The target was a corrinoid adenosyltransferase from Leptospiraceae, possibly a single domain of it: MKIYTKTGDSGETSLFGGGRVQKNDKRVTAYGEIDELNSFVGALLANLGDKSGTPHYGAMVEIRHLLEALQNRLFDLGAELAVGDQKFLAKLARRIAEPDIAALEAAIDRMQAHLKPLTNFILPGGSPAAAHAHICRSVSRRAERAMIAAAVQEPLLLSFINRLSDYFFVLARYLNHLNGVAEPEWEK

The starting design was a 67-residue minibinder: MEKPQTEEEFEKDYKAKAKEFKKEYKKTKDKKERKKIEKKHHKKFEKLYKRNGYDPENLLDVSSLAI

This is the structural model for those sequences.
Amino acid sequence: MKIYTKTGDSGETSLFGGGRVQKNDKRVTAYGEIDELNSFVGALLANLGDKSGTPHYGAMVEIRHLLEALQNRLFDLGAELAVGDQKFLAKLARRIAEPDIAALEAAIDRMQAHLKPLTNFILPGGSPAAAHAHICRSVSRRAERAMIAAAVQEPLLLSFINRLSDYFFVLARYLNHLNGVAEPEWEK
Amino acid sequence: MEKPQTEEEFEKDYKAKAKEFKKEYKKTKDKKERKKIEKKHHKKFEKLYKRNGYDPENLLDVSSLAI
């Protein structure tokens, strides 16, 4: 099977459930933003490190496991955004659900318990892992704007993407904590 | 007190326990039953961490594995 087809060369693409739409459709744009976010989560995973031989190995295994699961949920989110026919929603293997959002909130709260309250604004950086988490944070915010522009109204999808930016912010701080790296602070 | 696992053994065991949690969690939508499942499995992860010299206070909430 060839990796390419020529059906998209005219500037059209398919939604789940059939139908050809222009590649500049706002739903297609939102799907593309989620795909890009998922690619940056892959980059975060690639730059996460493992902390082998240290007391933090268990925490790193846990973080890696959650991020891998998150990539699957981002695929599910993209599929849900790409649905062209309401009947096709029932055929999706997995849809974003309330436990997915609660899972992000639980991870946020638990990681925050290890972090000192901020007394200053921080800059996005520190360890390589934290820098990648901040990229994911920024891209998730852009994806959220694209979903709003596409008139996505499903409350669970909007809550999920909104919570992701909070998750990546706290994760970036937690990764710096685990790596023993000071967070760069904004200088007024 | 059990012997610590190798890192490879720990990661394999972690993944198996996470899979077991997710399987049980999917069997019900009842919030009360889900809380019982979370509590039960949290104890399993605490034991796994303690066995391997990891601080159980560094565990994320098991409900985060529902994702």

The site was mostly helical. The binder's first helix lay against target Tyr57, Val61 and His65, while its later loops and short third helix ran past target Glu62 and Arg110 toward Arg73. All structures were computed, and each verdict on binding came from scoring a predicted interface, with nothing measured. Each variant was made from, and compared with, the running best binder; its substitutions were discarded unless stated otherwise.

## Variant 1: positions 22 and 25

Glutamine in place of Lys22, with serine in place of Tyr25, was predicted to weaken binding. These first-helix substitutions removed a positive charge near target Arg73 but gave up the tyrosine's contact with target Pro99. The lost packing may have outweighed any relief from repulsion.

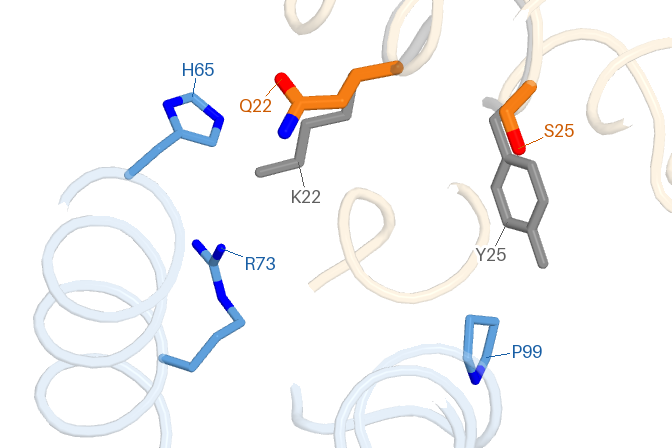
Glutamine and serine (orange) in place of Lys22 and Tyr25 (gray), with target His65, Arg73 and Pro99 (blue). In every panel, a dashed line is a polar contact in that particular model; the discussion ignores those that don't recur across predictions.

## Variant 2: position 60

Proline in place of Leu60 came out behind in the prediction. This loop leucine had rested against target Glu62 and Arg110, its backbone hydrogen-bonding to Glu62. Proline, which has no amide hydrogen to donate, kept only the Glu62 packing.

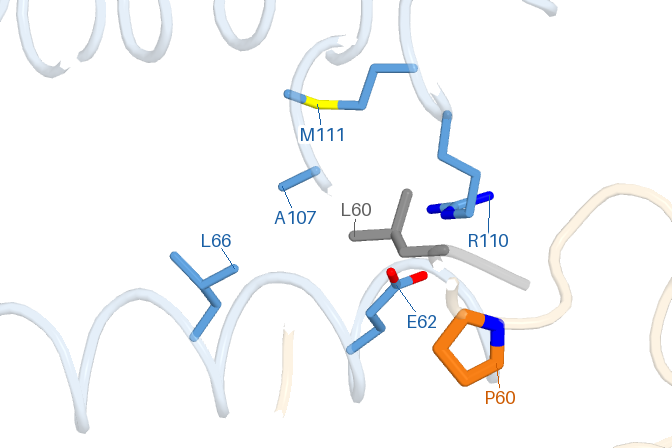
Proline in place of Leu60, with target Glu62 and Arg110.

## Variant 3: positions 7 and 60

Aspartate in place of Glu7, with phenylalanine in place of Leu60, left predicted binding about the same. Aspartate preserved the first helix's hydrogen bonds to target Ser52 and Gly53. Phenylalanine kept the backbone bond to target Glu62 and added target Leu66, Ala107, Met111 and Tyr174, but binder Glu57 lost its salt bridge to target Arg110.

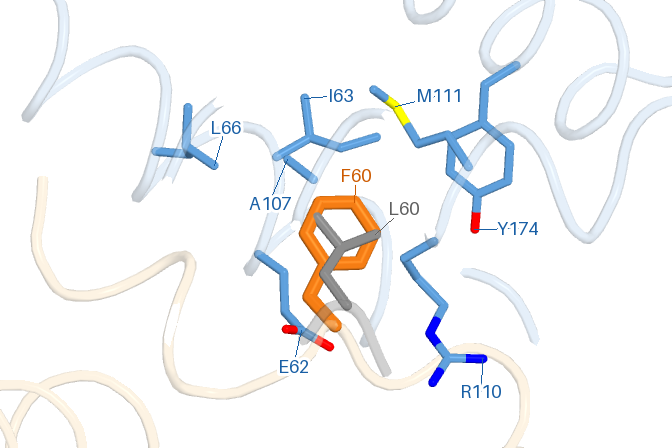
Phenylalanine in place of Leu60, with target Glu62, Leu66, Met111 and Tyr174.

## Variant 4: positions 15 and 67

Arginine in place of Lys15 and proline in place of Ile67 were together computed to be unfavorable. Arginine, in the first helix, settled against target His65. At the terminus, proline traded isoleucine's contacts with target Leu70, Arg73 and Leu104 for a backbone bond to target Arg94, probably a poor exchange.

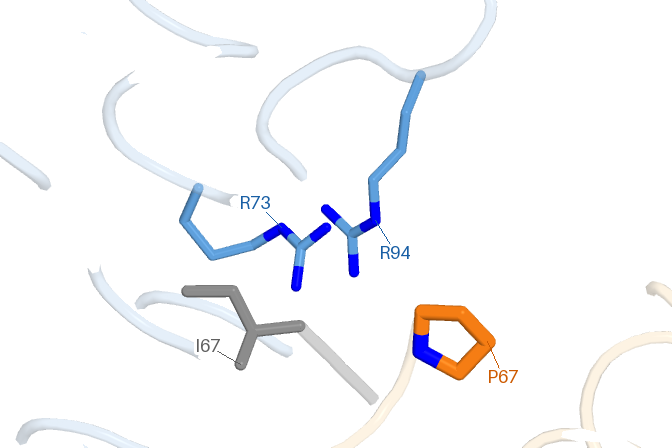
Proline in place of Ile67, the old binder overlaid on the new pose, with target Arg73 and Arg94.

## Variant 5: positions 18 and 67

Valine in place of Ala18, with leucine in place of Ile67, was predicted to strengthen binding, and both entered the running best. Position 18, in the first helix, still met target His65. Leucine retained target Leu70 and Arg73 and exchanged Leu104 for Ala69, Asp100 and Ala103. Its shape may have suited this patch better, though neither substitution was tested alone.

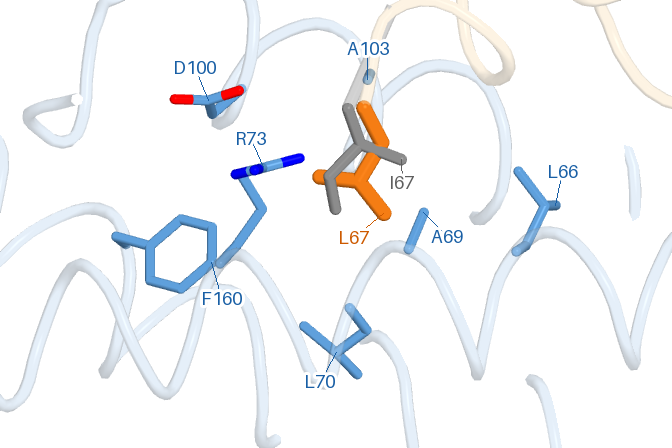
Leucine in place of Ile67, with target Ala69, Leu70, Arg73 and Ala103.

## Variant 6: positions 59 and 65

Glycine in place of Leu59, with alanine in place of Leu65, came out far behind in the prediction. The loop lost a backbone hydrogen bond to target Arg110, and the third helix lost its packing against target Leu66. Greater flexibility and less hydrophobic surface plausibly loosened this stretch.

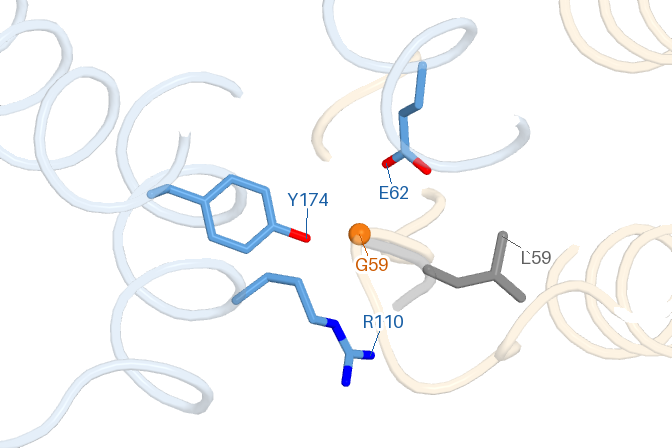
Glycine in place of Leu59, with target Glu62, Arg110 and Tyr174.

## Variant 7: position 58

Glutamate in place of Asn58 was computed to be favorable and was carried forward. The loop asparagine had only grazed the target. Glutamate hydrogen-bonded to target His56 and lay against it and Ala59, suggesting that its extra reach and charge suited the histidine.

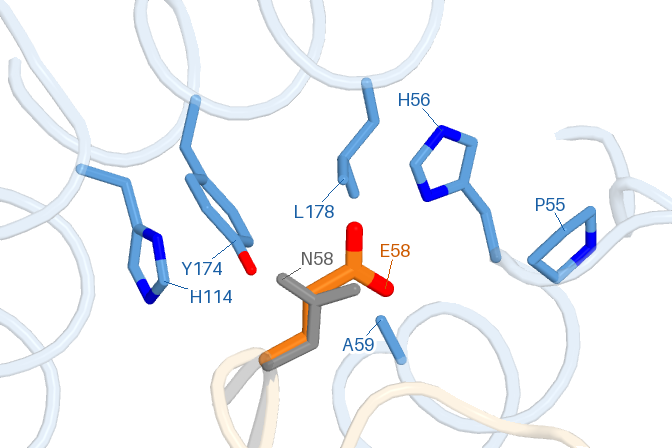
Glutamate in place of Asn58, with target His56 and Ala59.

## Variant 8: position 66

Leucine in place of Ala66 made no appreciable difference to predicted binding. Either side chain at this third-helix position merely brushed target Arg94 and Asp100, so the added bulk apparently found little to hold.

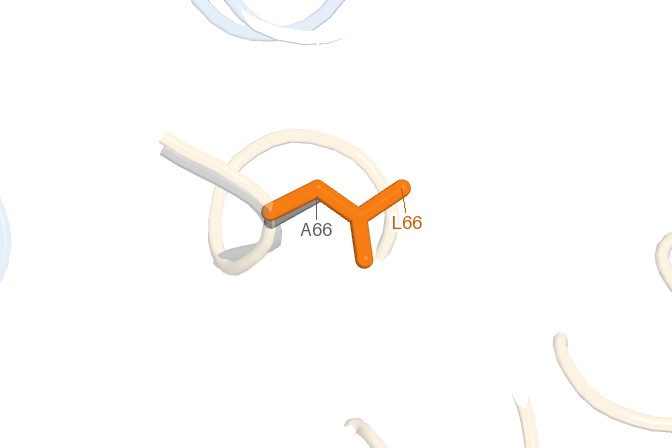
Leucine in place of Ala66, with no target residue near enough to draw.

## Variant 9: positions 14 and 61

With glutamate in place of Tyr14 and glutamine in place of Asp61, the variant was expected to be a far weaker binder. The first-helix tyrosine had covered target Val61, Glu62 and His65, and the loop aspartate had met target Ala106. An acid near Glu62 could have been repelled, but the variant could not be placed reliably, leaving its contacts unknown.

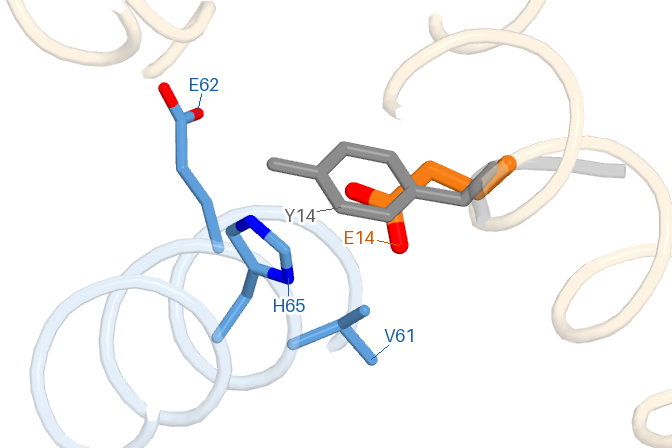
Glutamate in place of Tyr14, overlaid on the earlier pose, with target Val61, Glu62 and His65.

## Variant 10: position 60

Arginine in place of Leu60 was predicted to weaken binding greatly. The backbone bond to target Glu62 disappeared, along with packing against target Glu62, Leu66 and Arg110. A positive side chain probably fitted poorly in a partly nonpolar spot bordered by another arginine.

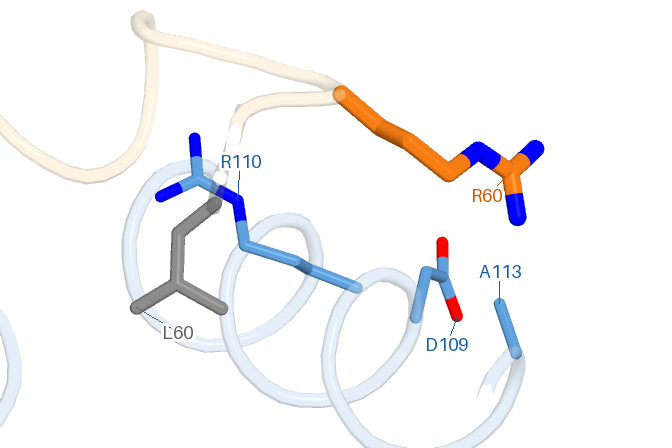
Arginine in place of Leu60, the old binder overlaid on the new pose, with target Asp109, Arg110 and Ala113.

## Variant 11: positions 10 and 14

Valine in place of Phe10, with lysine in place of Tyr14, was computed to be strongly unfavorable. Together the first-helix rings had covered target Tyr57, Gly58, Val61, Glu62 and His65. Losing their broad surfaces was a plausible cause, though no trustworthy model of the complex emerged.

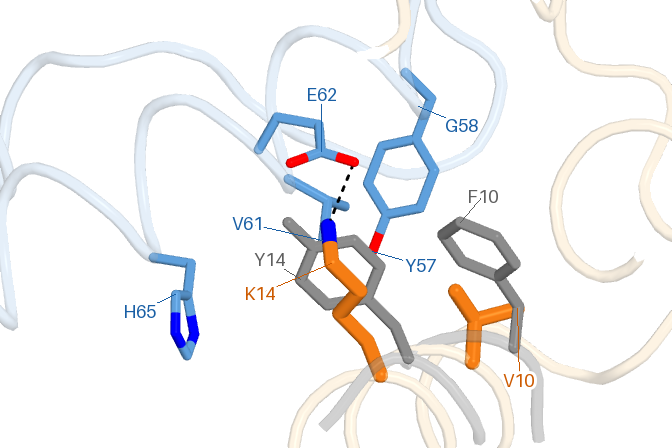
Valine and lysine in place of Phe10 and Tyr14, with target Tyr57, Val61 and His65.

## Variant 12: position 54

Tryptophan in place of Tyr54 came out behind in the prediction. Both rings lay against target Pro55, Tyr57 and Gly58, so local contacts did not explain the result. The larger ring may have shifted the loop, since binder Glu58 lost contact with target Ala59.

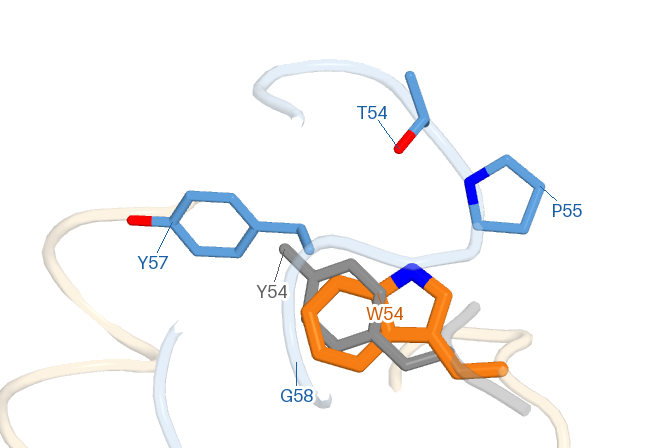
Tryptophan in place of Tyr54, with target Pro55, Tyr57 and Gly58.

## Variant 13: positions 55 and 66

Asparagine in place of Asp55, with leucine in place of Ala66, came out ahead in the prediction, and both were kept. The loop asparagine closed onto target Pro55, previously only skimmed, and formed a hydrogen bond between the backbones. Leucine stayed peripheral and had been neutral alone, which pointed to asparagine, by itself or in combination.

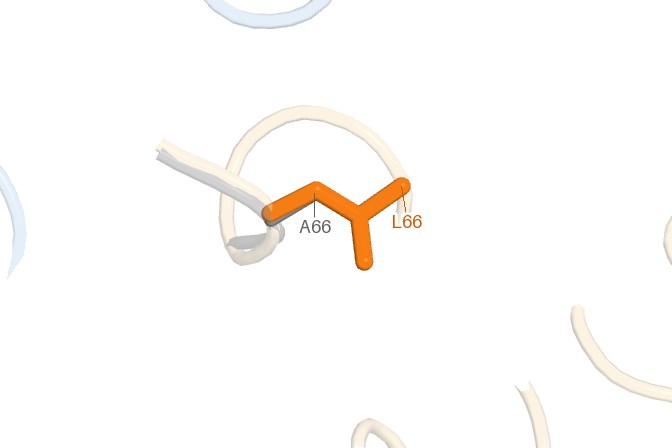
Leucine in place of Ala66, with no target residue within drawing range.

## Variant 14: positions 54 and 66

Tryptophan in place of Tyr54, with phenylalanine in place of binder Leu66, was predicted to weaken binding sharply. Tryptophan kept tyrosine's partners and phenylalanine reached target Pro99, but binder Asn55 lost its hold on target Pro55. Tryptophan may again have disturbed the loop; phenylalanine's share remained unresolved.

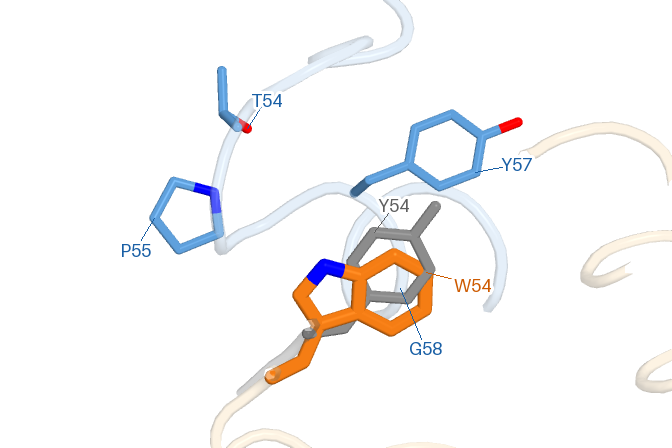
Tryptophan in place of Tyr54, with target Thr54, Pro55, Tyr57 and Gly58.

## Variant 15: position 58

Alanine in place of Glu58 was computed to be unfavorable. A methyl group could not reproduce the hydrogen bond to target His56, and binder Asn55 also came away from target Pro55. Glutamate thus appeared to help anchor the loop.

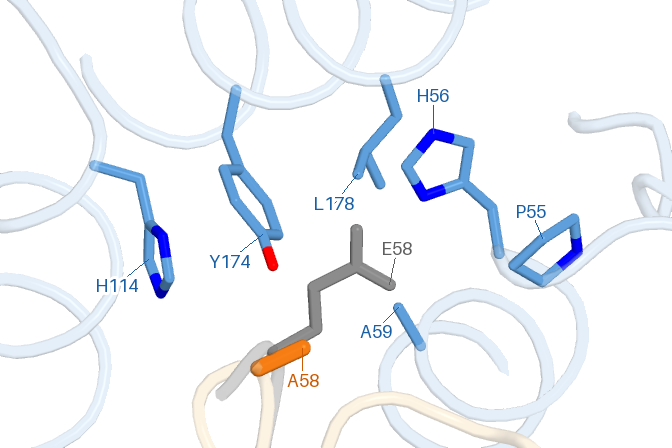
Alanine in place of Glu58, with target Pro55, His56 and Ala59.

## Variant 16: positions 58 and 65

Glutamine in place of both Glu58 and Leu65 was expected to give a weaker binder. Position 58 still hydrogen-bonded to target His56 but no longer packed against it, while position 65 swapped light contacts for a hydrogen bond to target Glu62. The cost could have come from lost charge, lost hydrophobic surface or both.

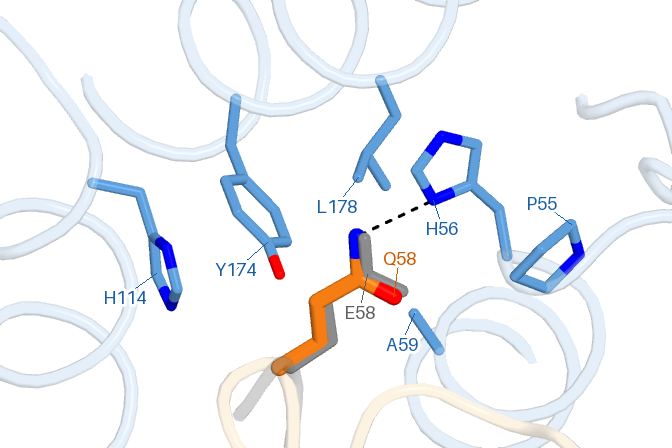
Glutamine in place of Glu58, with target His56 and Ala59.

## Variant 17: position 65

Glycine in place of Leu65 came out behind in the prediction. Leucine had made only glancing contact with target Glu62, His65 and Leu66, and glycine brushed His65 alone. Because loop contacts with target Pro55 and His56 also diminished, glycine may have unsettled the third helix and its neighboring loop.

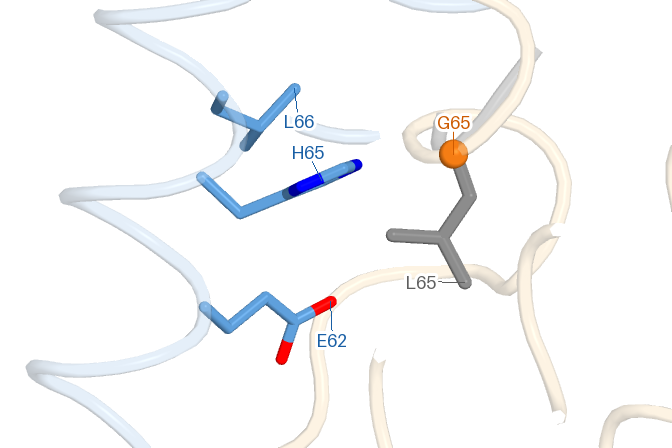
Glycine in place of Leu65, with target Glu62, His65 and Leu66.

## Variant 18: positions 7 and 49

Leucine in place of Glu7, with threonine in place of Tyr49, was predicted to weaken binding. Leucine preserved packing but lost the hydrogen bonds to target Ser52 and Gly53. Threonine, in the second helix, lost tyrosine's bond to the backbone of target Gly58. Either loss could have mattered.

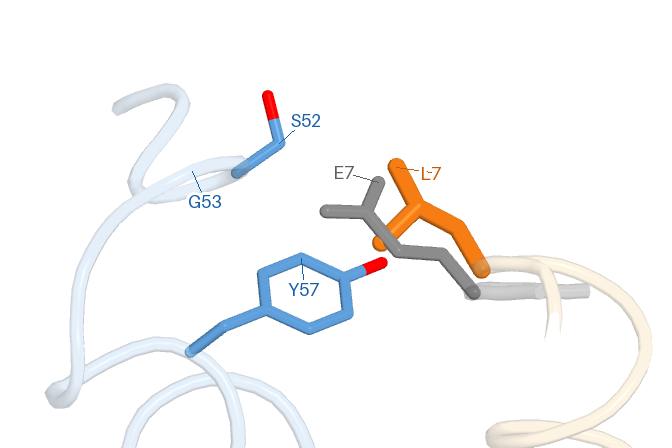
Leucine in place of Glu7, with target Ser52, Gly53 and Tyr57.

## What the predictions favored

The overall best was variant 13, far ahead of the start in predicted binding, with Val18, Asn55, Glu58, Leu66 and Leu67: MEKPQTEEEFEKDYKAKVKEFKKEYKKTKDKKERKKIEKKHHKKFEKLYKRNGYNPEELLDVSSLLL

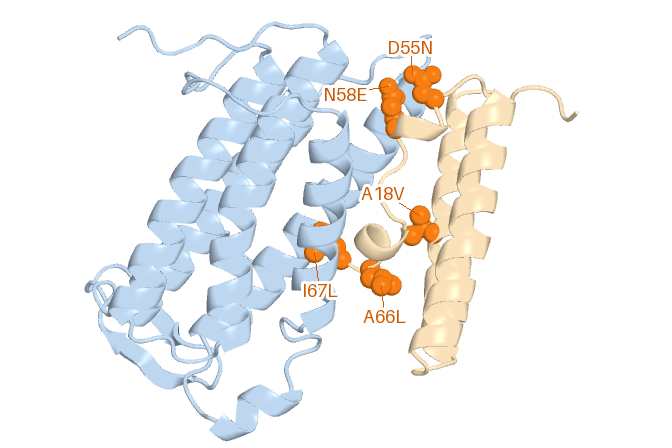
The final complex, with the target pale blue, the binder pale orange and substituted side chains as orange spheres.

The predictions favored aromatic rings at binder positions 10 and 14, covering the target helix around Val61, with an acid at 7 and tyrosine at 49 supplying hydrogen bonds, although all this evidence came from paired substitutions. In the binder's loop, they favored tyrosine at 54, asparagine at 55, and glutamate at 58 facing target His56. Binder position 60 suited leucine or phenylalanine, hydrophobic residues that preserved the backbone bond to target Glu62. Leucines at binder positions 59, 65 and 67 completed the preferred pattern, the last reaching target Leu70 and Arg73.

The predictions disfavored tryptophan at binder position 54, alanine at 58, proline or arginine at 60, and glycine at 65. Pairs that put a charge at 14, glycine at 59 or proline at 67 also fell behind.